# Mutations in an antibody Fv directed at an IrrE N-terminal-like domain

The target was an IrrE N-terminal-like domain-containing protein from Limosilactobacillus.

Target sequence (residues cited without a prefix): MDVHNIVKQLNISVHYIDMEKPGYATISADKQLKFVFVSNRYPARVQKVTLIHELEHIAKQSGQTALYNATVSARLKMESEINRCVVYELVDDYIKHTGIEPENINYVDFMQLNYISSDYELVVKKTIKNYK

Starting Fv (heavy chain H: and light chain L:, each numbered sequentially): VH: QVQLKESGPGLVAPSQSLSITCTVSGFSLTIYEVHWVRQPPGKGLEWLGVIWPDGDTNYNSALMSRLSINRDNSKSQVFLKLNSLQTDDTAIYYCARDLSYDTDGLGYWGQGTLVTVSA VL: DIQMTQSPASLSASVGETVTITCRASENVGRNLAWYQHKQGKSPQLLVYNANNLAEGVPSRFSGSGSGTQFSLKINSLQPEDFGSYYCQHENYLSATFGGGTKLEIK

Here is the predicted structure of the unmutated complex.
């Protein structure tokens, strides 16, 4: 998804600031000024997902259905990709510290050890199977 | 095991375009973003841009009118293109990756490739 | 755009000395600041990330500190291999700006 094009199309001013909340979007009373604030307290990957989420919010408030649907799809895809990255790093770390061959890993025990939600069972299984 | 390697043209004439390929191994371009950085002779490091796992790109604002980054995920390759070359585009060009998913720090670098822009 | 101002631009020191390099961001960047070492003919090497986390394999004589707009890299008991250039860098979603660099030379 082209985040820059969406920011331009919606005429949004994006700001990175020190704040506790991950992100915030606001629209002026006359709807001429649109602002997105992204917290600089988070890694750049998280900032990207946050920005997409706030663009989604503004697209919905602006009645731009096609753009709203595009931003929702991009956010969900990006969140899934971040979670795959996290799972890969956990599997990689586990193998490197234990020396266990990937085919011998008990994925249930691995998930319990790392506090991984059962929603990610398929991702974990695929990551172990495809580990190189 | 994570490796990046740049391949470029070496010498290029002014006004032409520069194309550099970064070939990666030990990770997937669909999981990790890849950055481009250059260093002109006698000067500091200059960030050029990044390509994200979803294909989104961000560029150094001073260069964005001439710069593009593309990739081929199936070949594990990232491409840098810089148009309308001038002699001050002479530099060592690097591709790099963040150390881990939760780290904002470029922990893996290619060896770099020197590109000289000269008539 | 965030600007990263490093000082000093160059520094001469002897083996065994302790040096400090500073980096100032034009706006509050939290703790999103990294330090790199770059020697002529080699690729840059990450030293510190998130302001004060030492990268794996980096000697403990290196340390980072700071938050907000003011950051420092400290090198205790300089070794011959520590001479070279040092860069701070801030990264956000839009960009990954480097400071101007500090050249550390043997006295």
């Amino acid at each position: 998804m082209d985040v820059h094009n969406i920011v331009k199309q919606l005429n949004i001013s994006v700001h990175y600031i020190d704040m506790e909340k991950p992100g915030y979007a606001t629209i002026s009373a006359d709807k001429q000024l649109k602002f997105v604030f992204v917290s600089n307290r988070y890694p750049a990957r998280v900032q990207k997902v946050t920005l997409i989420h706030e663009l989604e919010h503004i697209a919905k408030q602006s009645g731009q259905t096609a753009l709203y649907n595009a931003t929702v799809s991009a956010r969900l895809k990006m969140e899934s990709e971040i979670n795959r990255c996290v799972v890969y790093e956990l599997v990689d770390d586990y193998i490197k510290h234990t020396g266990i061959e990937p085919e011998n890993i008990n994925y249930v025990d691995f998930m319990q050890l790392n506090y991984i939600s059962s929603d990610y069972e398929l991702v974990v299984k695929k990551t172990i199977k495809n580990y190189k | 095991q994570v490796q990046l390697k740049e391949s470029g043209p070496g010498l290029v004439a002014p006004s032409q375009s520069l194309s550099i390929t970064c070939t990666v191994s030990g990770f997937s371009l669909t999981i990790y973003e890849v950055h481009w950085v250059r260093q002109p002779p006698g000067k500091g490091l200059e960030w050029l841009g990044v390509i994200w796992p979803d294909g989104d790109t961000n560029y150094n604002s001073a260069l964005m009118s001439r710069l593009s980054i593309n990739r081929d995920n199936s070949k594990s390759q990232v491409f840098l293109k810089l148009n309308s070359l001038q002699t001050d585009d002479t530099a060592i060009y690097y591709c790099a990756r963040d150390l881990s998913y939760d780290t904002d720090g470029l922990g893996y670098w290619g060896q770099g490739t020197l590109v000289t822009v000269s008539a | 755009d965030i600007q990263m101002t490093q000082s000093p631009a160059s520094l001469s020191a002897s083996v065994g000395e302790t040096v400090t390099i500073t980096c100032r961001a034009s706006e509050n960047v939290g703790r999103n600041l990294a330090w790199y070492q770059h020697k002529q003919g080699k690729s840059p090497q990450l030293l510190v990330y998130n302001a004060n986390n030492l990268a794996e394999g980096v000697p403990s004589r290196f340390s980072g500190s700071g938050s907000g707009t003011q950051f420092s890299l400290k090198i205790n008991s300089l070794q011959p291999e520590d001479f070279g250039s040092y860069y701070c860098q801030h990264e956000n979603y839009l960009s990954a700006t480097f400071g101007g660099g500090t050249k550390l030379e043997i006295k």

All structures and binding outcomes were predictions drawn from modelled interfaces, not measurements.

## H:p.Tyr32Leu and H:p.Asp56Trp

In the starting design, the initial template, H:Tyr32 hydrogen-bonded to Glu89 and H:Asp56 formed a salt bridge with Lys48. With leucine and tryptophan in their places, the mutant came out behind in the prediction. It could not be positioned reliably, so its contacts were unknown. Each mutation removed the polar partner of a charged target residue, and either may have been responsible.

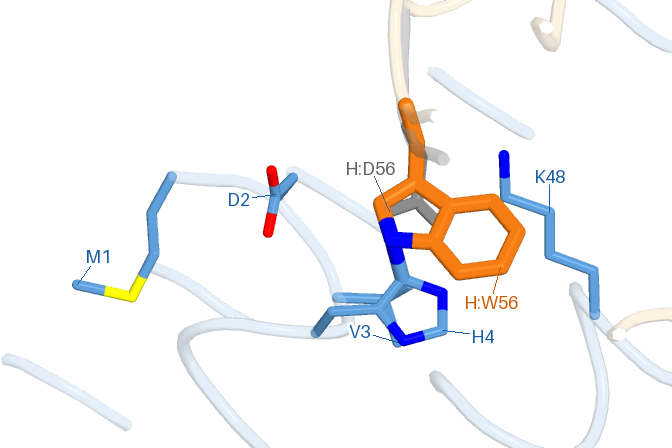
H:p.Asp56Trp beside target Asp2, Val3, His4 and Lys48, with the old side chain gray, the new one orange and target residues blue. Only one of the repeated predictions is pictured each time, with dashes for its possible hydrogen bonds; only those that persist from model to model count as bonds in the text.

## H:p.Trp52Ile and L:p.Asn92Tyr

H:Trp52 lay against Ala44, Arg45 and Lys48, whereas L:Asn92 only grazed Tyr16, Ala44 and Gln47. Introducing isoleucine and tyrosine, respectively, was predicted to be very damaging, and no dependable binding geometry emerged. Isoleucine probably could not cover the surface spanned by the indole ring, although crowding by the tyrosine was also possible.

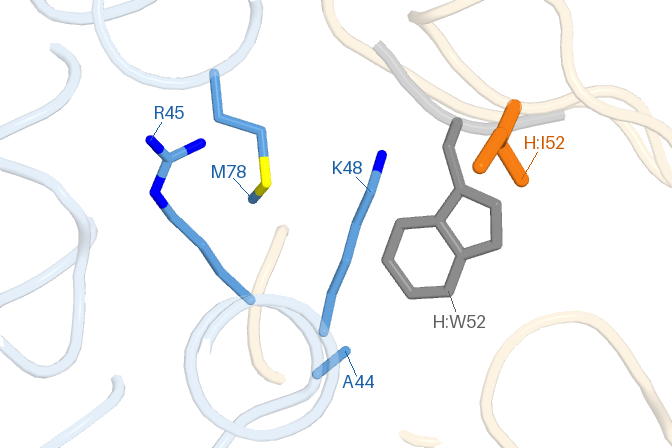
H:p.Trp52Ile with target Ala44, Arg45, Lys48 and Met78.

## H:p.Ile31Trp and H:p.Trp52Glu

H:Ile31, which touched Cys85 and hydrogen-bonded to Arg45 through its backbone, became tryptophan, while H:Trp52 became glutamate. The mutant underperformed severely in silico, again with an uncertain placement. Glutamate's charge might have suited Arg45 and Lys48, but both replacements of H:Trp52 were consistent with a need for its broad ring. Neither was tested alone, so this remained an inference.

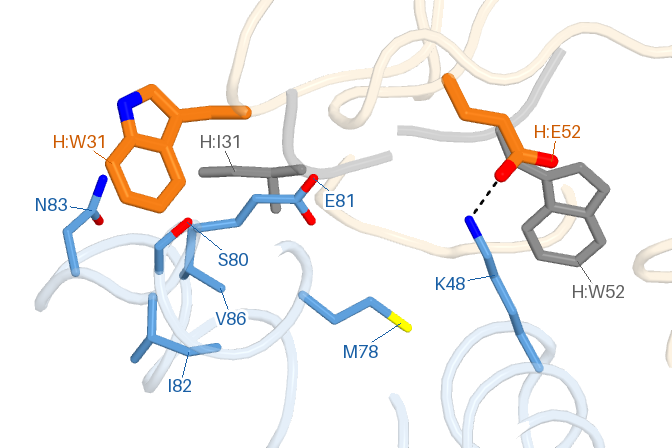
H:p.Ile31Trp and H:p.Trp52Glu near target Lys48, Met78, Glu81, Ile82 and Val86.

## H:p.Asp102Ser and L:p.Leu94Glu

H:Asp102, which merely brushed Pro43, was changed to serine, and L:Leu94, which rested on Tyr16, to glutamate. The modelled interaction became much stronger, and this mutant became the template.

L:Glu94 stayed against Tyr16 and added a hydrogen bond that leucine could not offer. H:Ser102 lightly touched Pro43 and Glu89, so removing a negative charge may have eased repulsion from that acidic neighbor. Nearby, H:Tyr101 gained contact with Arg45 and Ile82 but no longer leaned on Glu89. Credit could not be divided between the mutations.

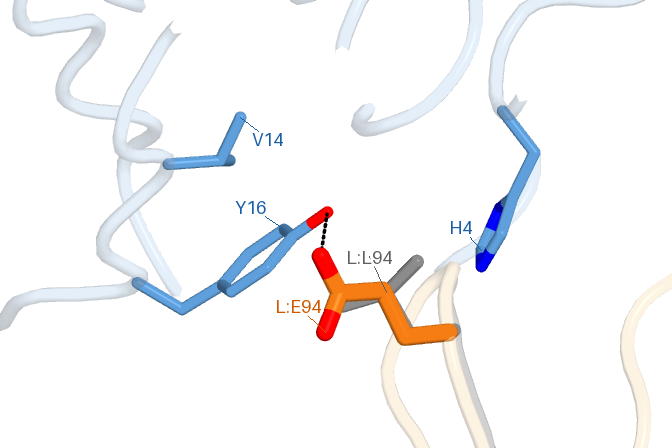
L:p.Leu94Glu with target His4, Val14 and Tyr16.

## H:p.Leu99Arg

H:Leu99, in CDR-H3, had no persistent contact with the target. Arginine here was predicted to be advantageous and was carried forward. It made no steady contact either, although H:Tyr101 settled back against Glu89 and H:Asp104 eased away from Ala44. The contacts did not explain the gain; longer-range attraction to the acidic helix bearing Glu89, Asp92 and Asp93 was one possibility.

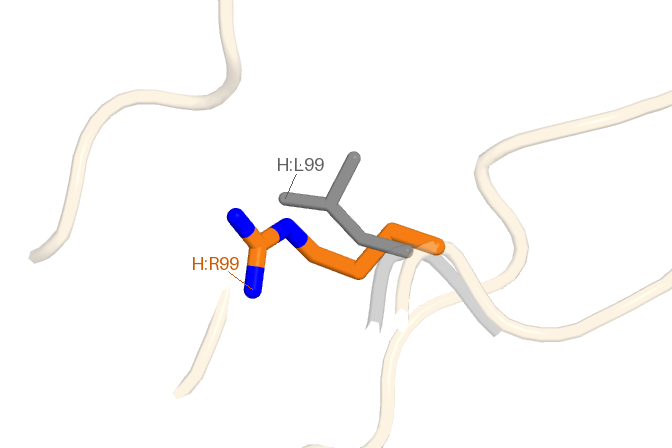
H:p.Leu99Arg, with no target residue near enough to be drawn.

## H:p.Thr103Ser

H:Thr103, in marginal contact with Pro43, lost a methyl group on conversion to serine. The modelled interaction became much weaker, and the template was kept. The serine only skimmed Pro43, Ala44 and Arg45, while H:Asp104 lost both its contact with Pro43 and its hydrogen bond to the Ala44 backbone. In this background, threonine's branch may have helped hold the loop in shape.

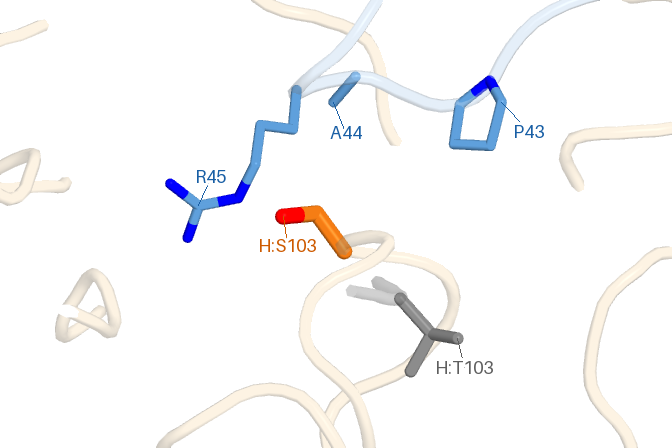
H:p.Thr103Ser with target Pro43, Ala44 and Arg45.

## H:p.Tyr101His and L:p.Glu94Leu

H:Tyr101, nestled among Arg45, Ile82, Cys85, Val86 and Glu89, was replaced by histidine, and L:Glu94, hydrogen-bonded to Tyr16, reverted to leucine. This mutant fell far behind in the prediction.

The Fv shifted on the target. H:His101 hydrogen-bonded to Arg45 and Glu81 but left Ile82 and Cys85, H:Trp52 lost Ala44 and Arg45, and the hydrogen bond to Tyr16 disappeared. The smaller, more polar ring probably filled the partly hydrophobic site less well, though the reversion may also have contributed.

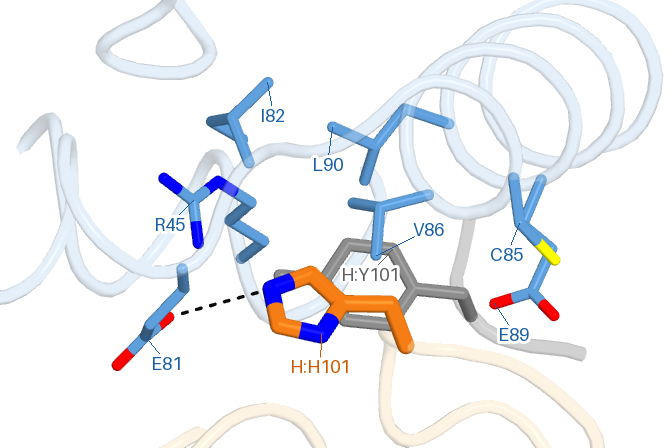
H:p.Tyr101His among target Arg45, Glu81, Ile82, Cys85, Val86, Glu89 and Leu90.

## H:p.Thr103Ser and L:p.Asn32Gln

Serine again replaced H:Thr103 at its slight contact with Pro43, now together with glutamine at L:Asn32, which in the template hydrogen-bonded to the Asn40 backbone. The pair outperformed the template in silico, and both mutations were retained.

L:Gln32 bonded to the Tyr42 backbone, and H:Ser103 fitted against Ala44 and Arg45. H:Pro53 reached Glu81 and H:Asp54 reached Lys77, while the salt bridge from H:Glu33 to Arg45 was lost. Since the serine alone had fared badly, the glutamine made the difference in this background. Asparagine had also reached Tyr42 in that single mutant, so the longer side chain may have helped by allowing the neighboring loops a better fit.

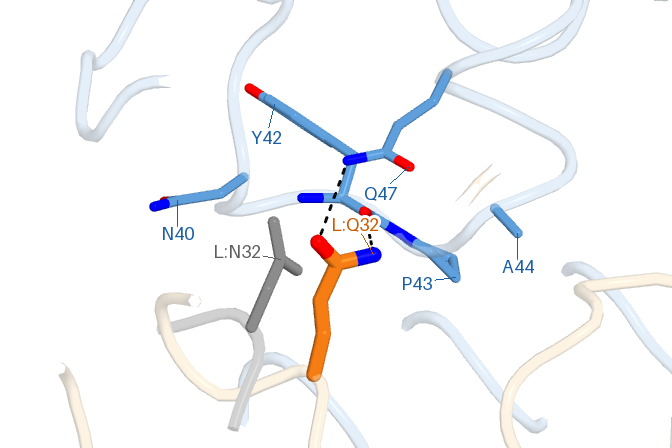
L:p.Asn32Gln with target Asn40, Tyr42, Pro43, Ala44 and Gln47.

## H:p.Ser102Thr

In the new template, H:Ser102 touched Pro43, hydrogen-bonded to Asp93 and paired backbone to backbone with Arg45. Threonine weakened the modelled interaction. It added contact with Leu90 and a backbone bond to Ala44, but lost the hydrogen bond to Asp93, and H:Tyr101 parted from Glu81. The extra methyl group plausibly misaligned the hydroxyl and nudged the loop.

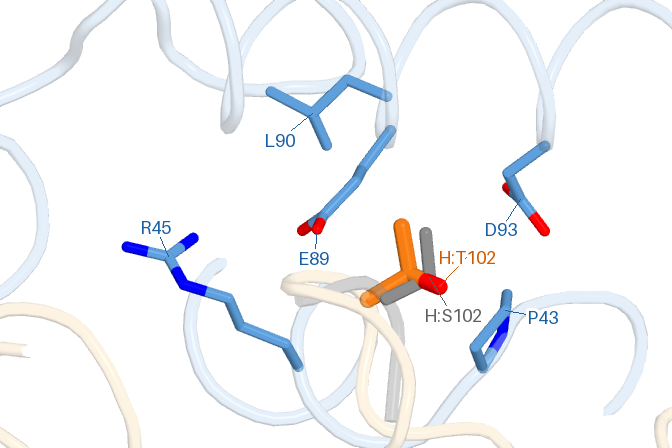
H:p.Ser102Thr with target Pro43, Arg45, Glu89, Leu90 and Asp93.

## H:p.Pro53Tyr and L:p.Asn28Thr

Tyrosine replaced H:Pro53, which sat against Glu81, and threonine replaced L:Asn28, which hydrogen-bonded to Asp18 and Asn40. Together they were predicted to be damaging. H:Tyr53 contacted Lys48, Lys77 and Met78 and bonded to the Ala74 backbone, but L:Thr28 kept only a faint touch on Asn40. The new aromatic contacts apparently did not offset the loss of the amide's hydrogen bonds, proline's rigidity, or both.

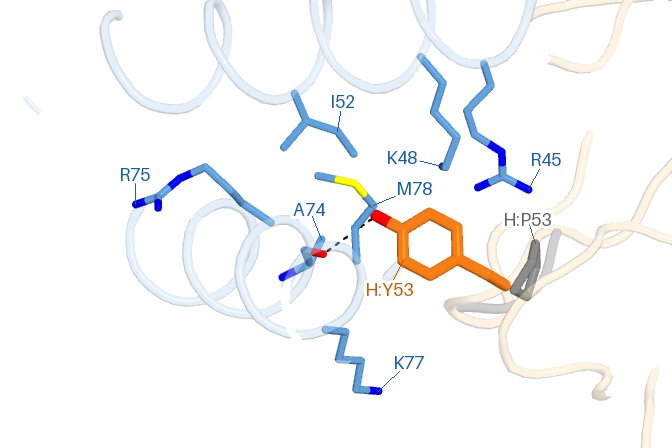
H:p.Pro53Tyr near target Lys48, Ala74, Lys77 and Met78.

## H:p.Ser102Gln

H:Ser102, lying by Pro43 and bonded to Asp93, was next lengthened to glutamine. The mutant underperformed in silico. Glutamine kept the backbone bond with Arg45, touched Leu90 and hydrogen-bonded to Asn114, but abandoned Asp93. As with threonine, H:Tyr101 lost Glu81, suggesting that extra bulk here disturbed the adjacent residue.

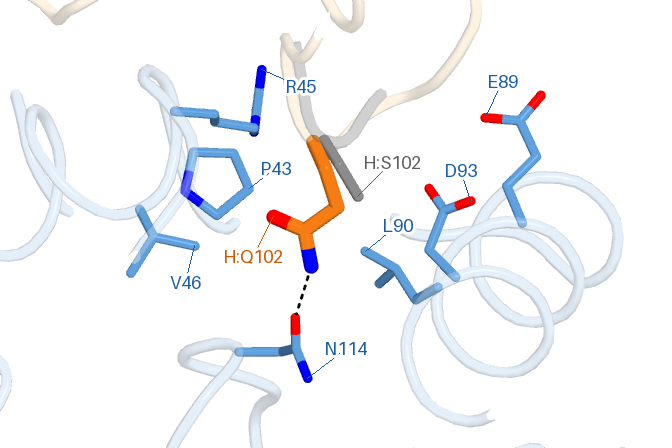
H:p.Ser102Gln with target Pro43, Arg45, Leu90, Asp93 and Asn114.

## H:p.Tyr32His

H:Tyr32 both leaned on Glu89 and hydrogen-bonded to it. With histidine as the sole mutation, the modelled interaction became far weaker. The shorter side chain lost Glu89 and scarcely reached Arg45, and salt bridges gained from H:Glu33 and H:Asp98 to Arg45 did not compensate. Tyrosine's reach and terminal hydroxyl therefore seemed important, in keeping with the earlier leucine-containing mutant.

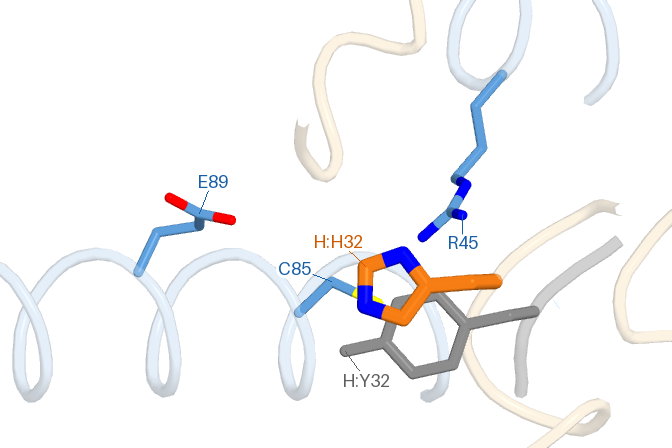
H:p.Tyr32His with target Arg45, Cys85 and Glu89.

## H:p.Tyr101Met and H:p.Ser103Phe

H:Tyr101, which by now hydrogen-bonded to Arg45 and Glu81 and lay against Ile82, Val86 and Leu90, became methionine. H:Ser103, beside Ala44 and Arg45, became phenylalanine. The combination was predicted to be severely damaging.

H:Met101 retained only nonpolar contact with Arg45 and Val86, H:Phe103 lay against His97 instead of Ala44 and Arg45, and H:Arg99 lost a salt bridge it had acquired with Asp93. Methionine lacked the ring and hydroxyl, and phenylalanine was probably too large for serine's niche, but their effects could not be separated.

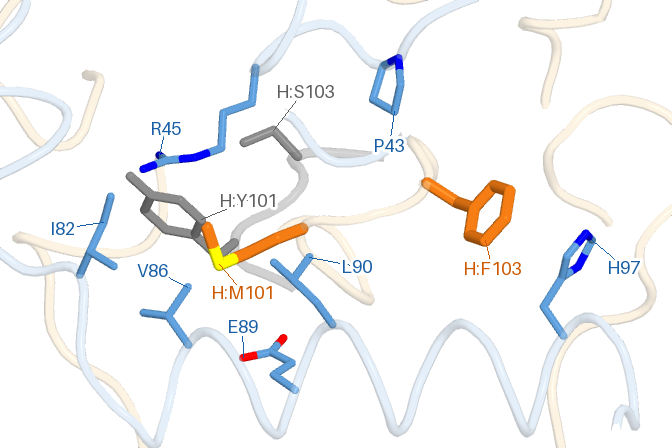
H:p.Tyr101Met and H:p.Ser103Phe near target Arg45, Ile82, Val86, Leu90 and His97.

## H:p.Pro53Leu and L:p.Tyr49Lys

Leucine replaced H:Pro53 next to Glu81, and lysine replaced the framework residue L:Tyr49, which glanced off Lys96 and His97. The mutant came out far behind in the prediction, with no trustworthy arrangement of the complex. Losing proline may have loosened CDR-H2, or the lysine may have been repelled by Lys96.

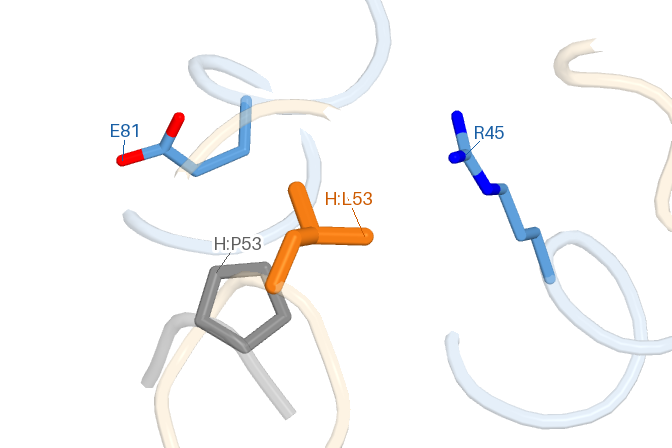
H:p.Pro53Leu with target Arg45 and Glu81.

## The final design

The best design carried H:p.Leu99Arg, H:p.Asp102Ser, H:p.Thr103Ser, L:p.Asn32Gln and L:p.Leu94Glu. It far outperformed the starting Fv in silico, and its interface was modelled with confidence.

Final sequence: VH: QVQLKESGPGLVAPSQSLSITCTVSGFSLTIYEVHWVRQPPGKGLEWLGVIWPDGDTNYNSALMSRLSINRDNSKSQVFLKLNSLQTDDTAIYYCARDRSYSSDGLGYWGQGTLVTVSA VL: DIQMTQSPASLSASVGETVTITCRASENVGRQLAWYQHKQGKSPQLLVYNANNLAEGVPSRFSGSGSGTQFSLKINSLQPEDFGSYYCQHENYESATFGGGTKLEIK

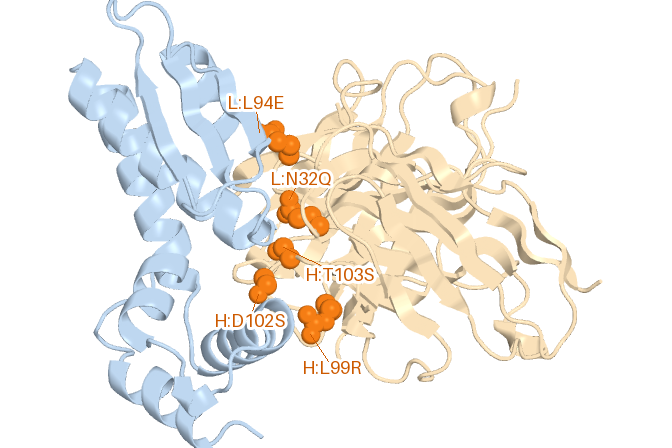
The whole final complex, with the target pale blue, the binder pale orange and side chains differing from the start as orange spheres.

## What the predictions favor

The predictions favored aromatic residues at the core of the interface: H:Trp52 across Ala44, Arg45 and Lys48; H:Tyr101 bonding to Arg45 and Glu81 while covering Ile82, Val86 and Leu90; and H:Tyr32 reaching Glu89. Only the last was tested by a single mutation. L:Tyr93, against Val3, Lys48 and Leu51, was never varied.

Around this core, the preferred design matched charges and polar groups, with H:Asp54 and H:Asp56 facing Lys48, and H:Arg99 and the small H:Ser102 facing Asp93. In the light chain, L:Glu94 bonded to Tyr16, L:Asn28 to Asp18 and Asn40, and L:Gln32 to the Tyr42 backbone. H:Ser103 was favored only in the company of L:Gln32.

The predictions argued against replacing the core aromatics, enlarging H:Ser102, or giving up established hydrogen bonds for added bulk. More tentatively, because those mutations came in pairs, they also disfavored replacing H:Pro53 or putting a large ring in place of H:Ser103.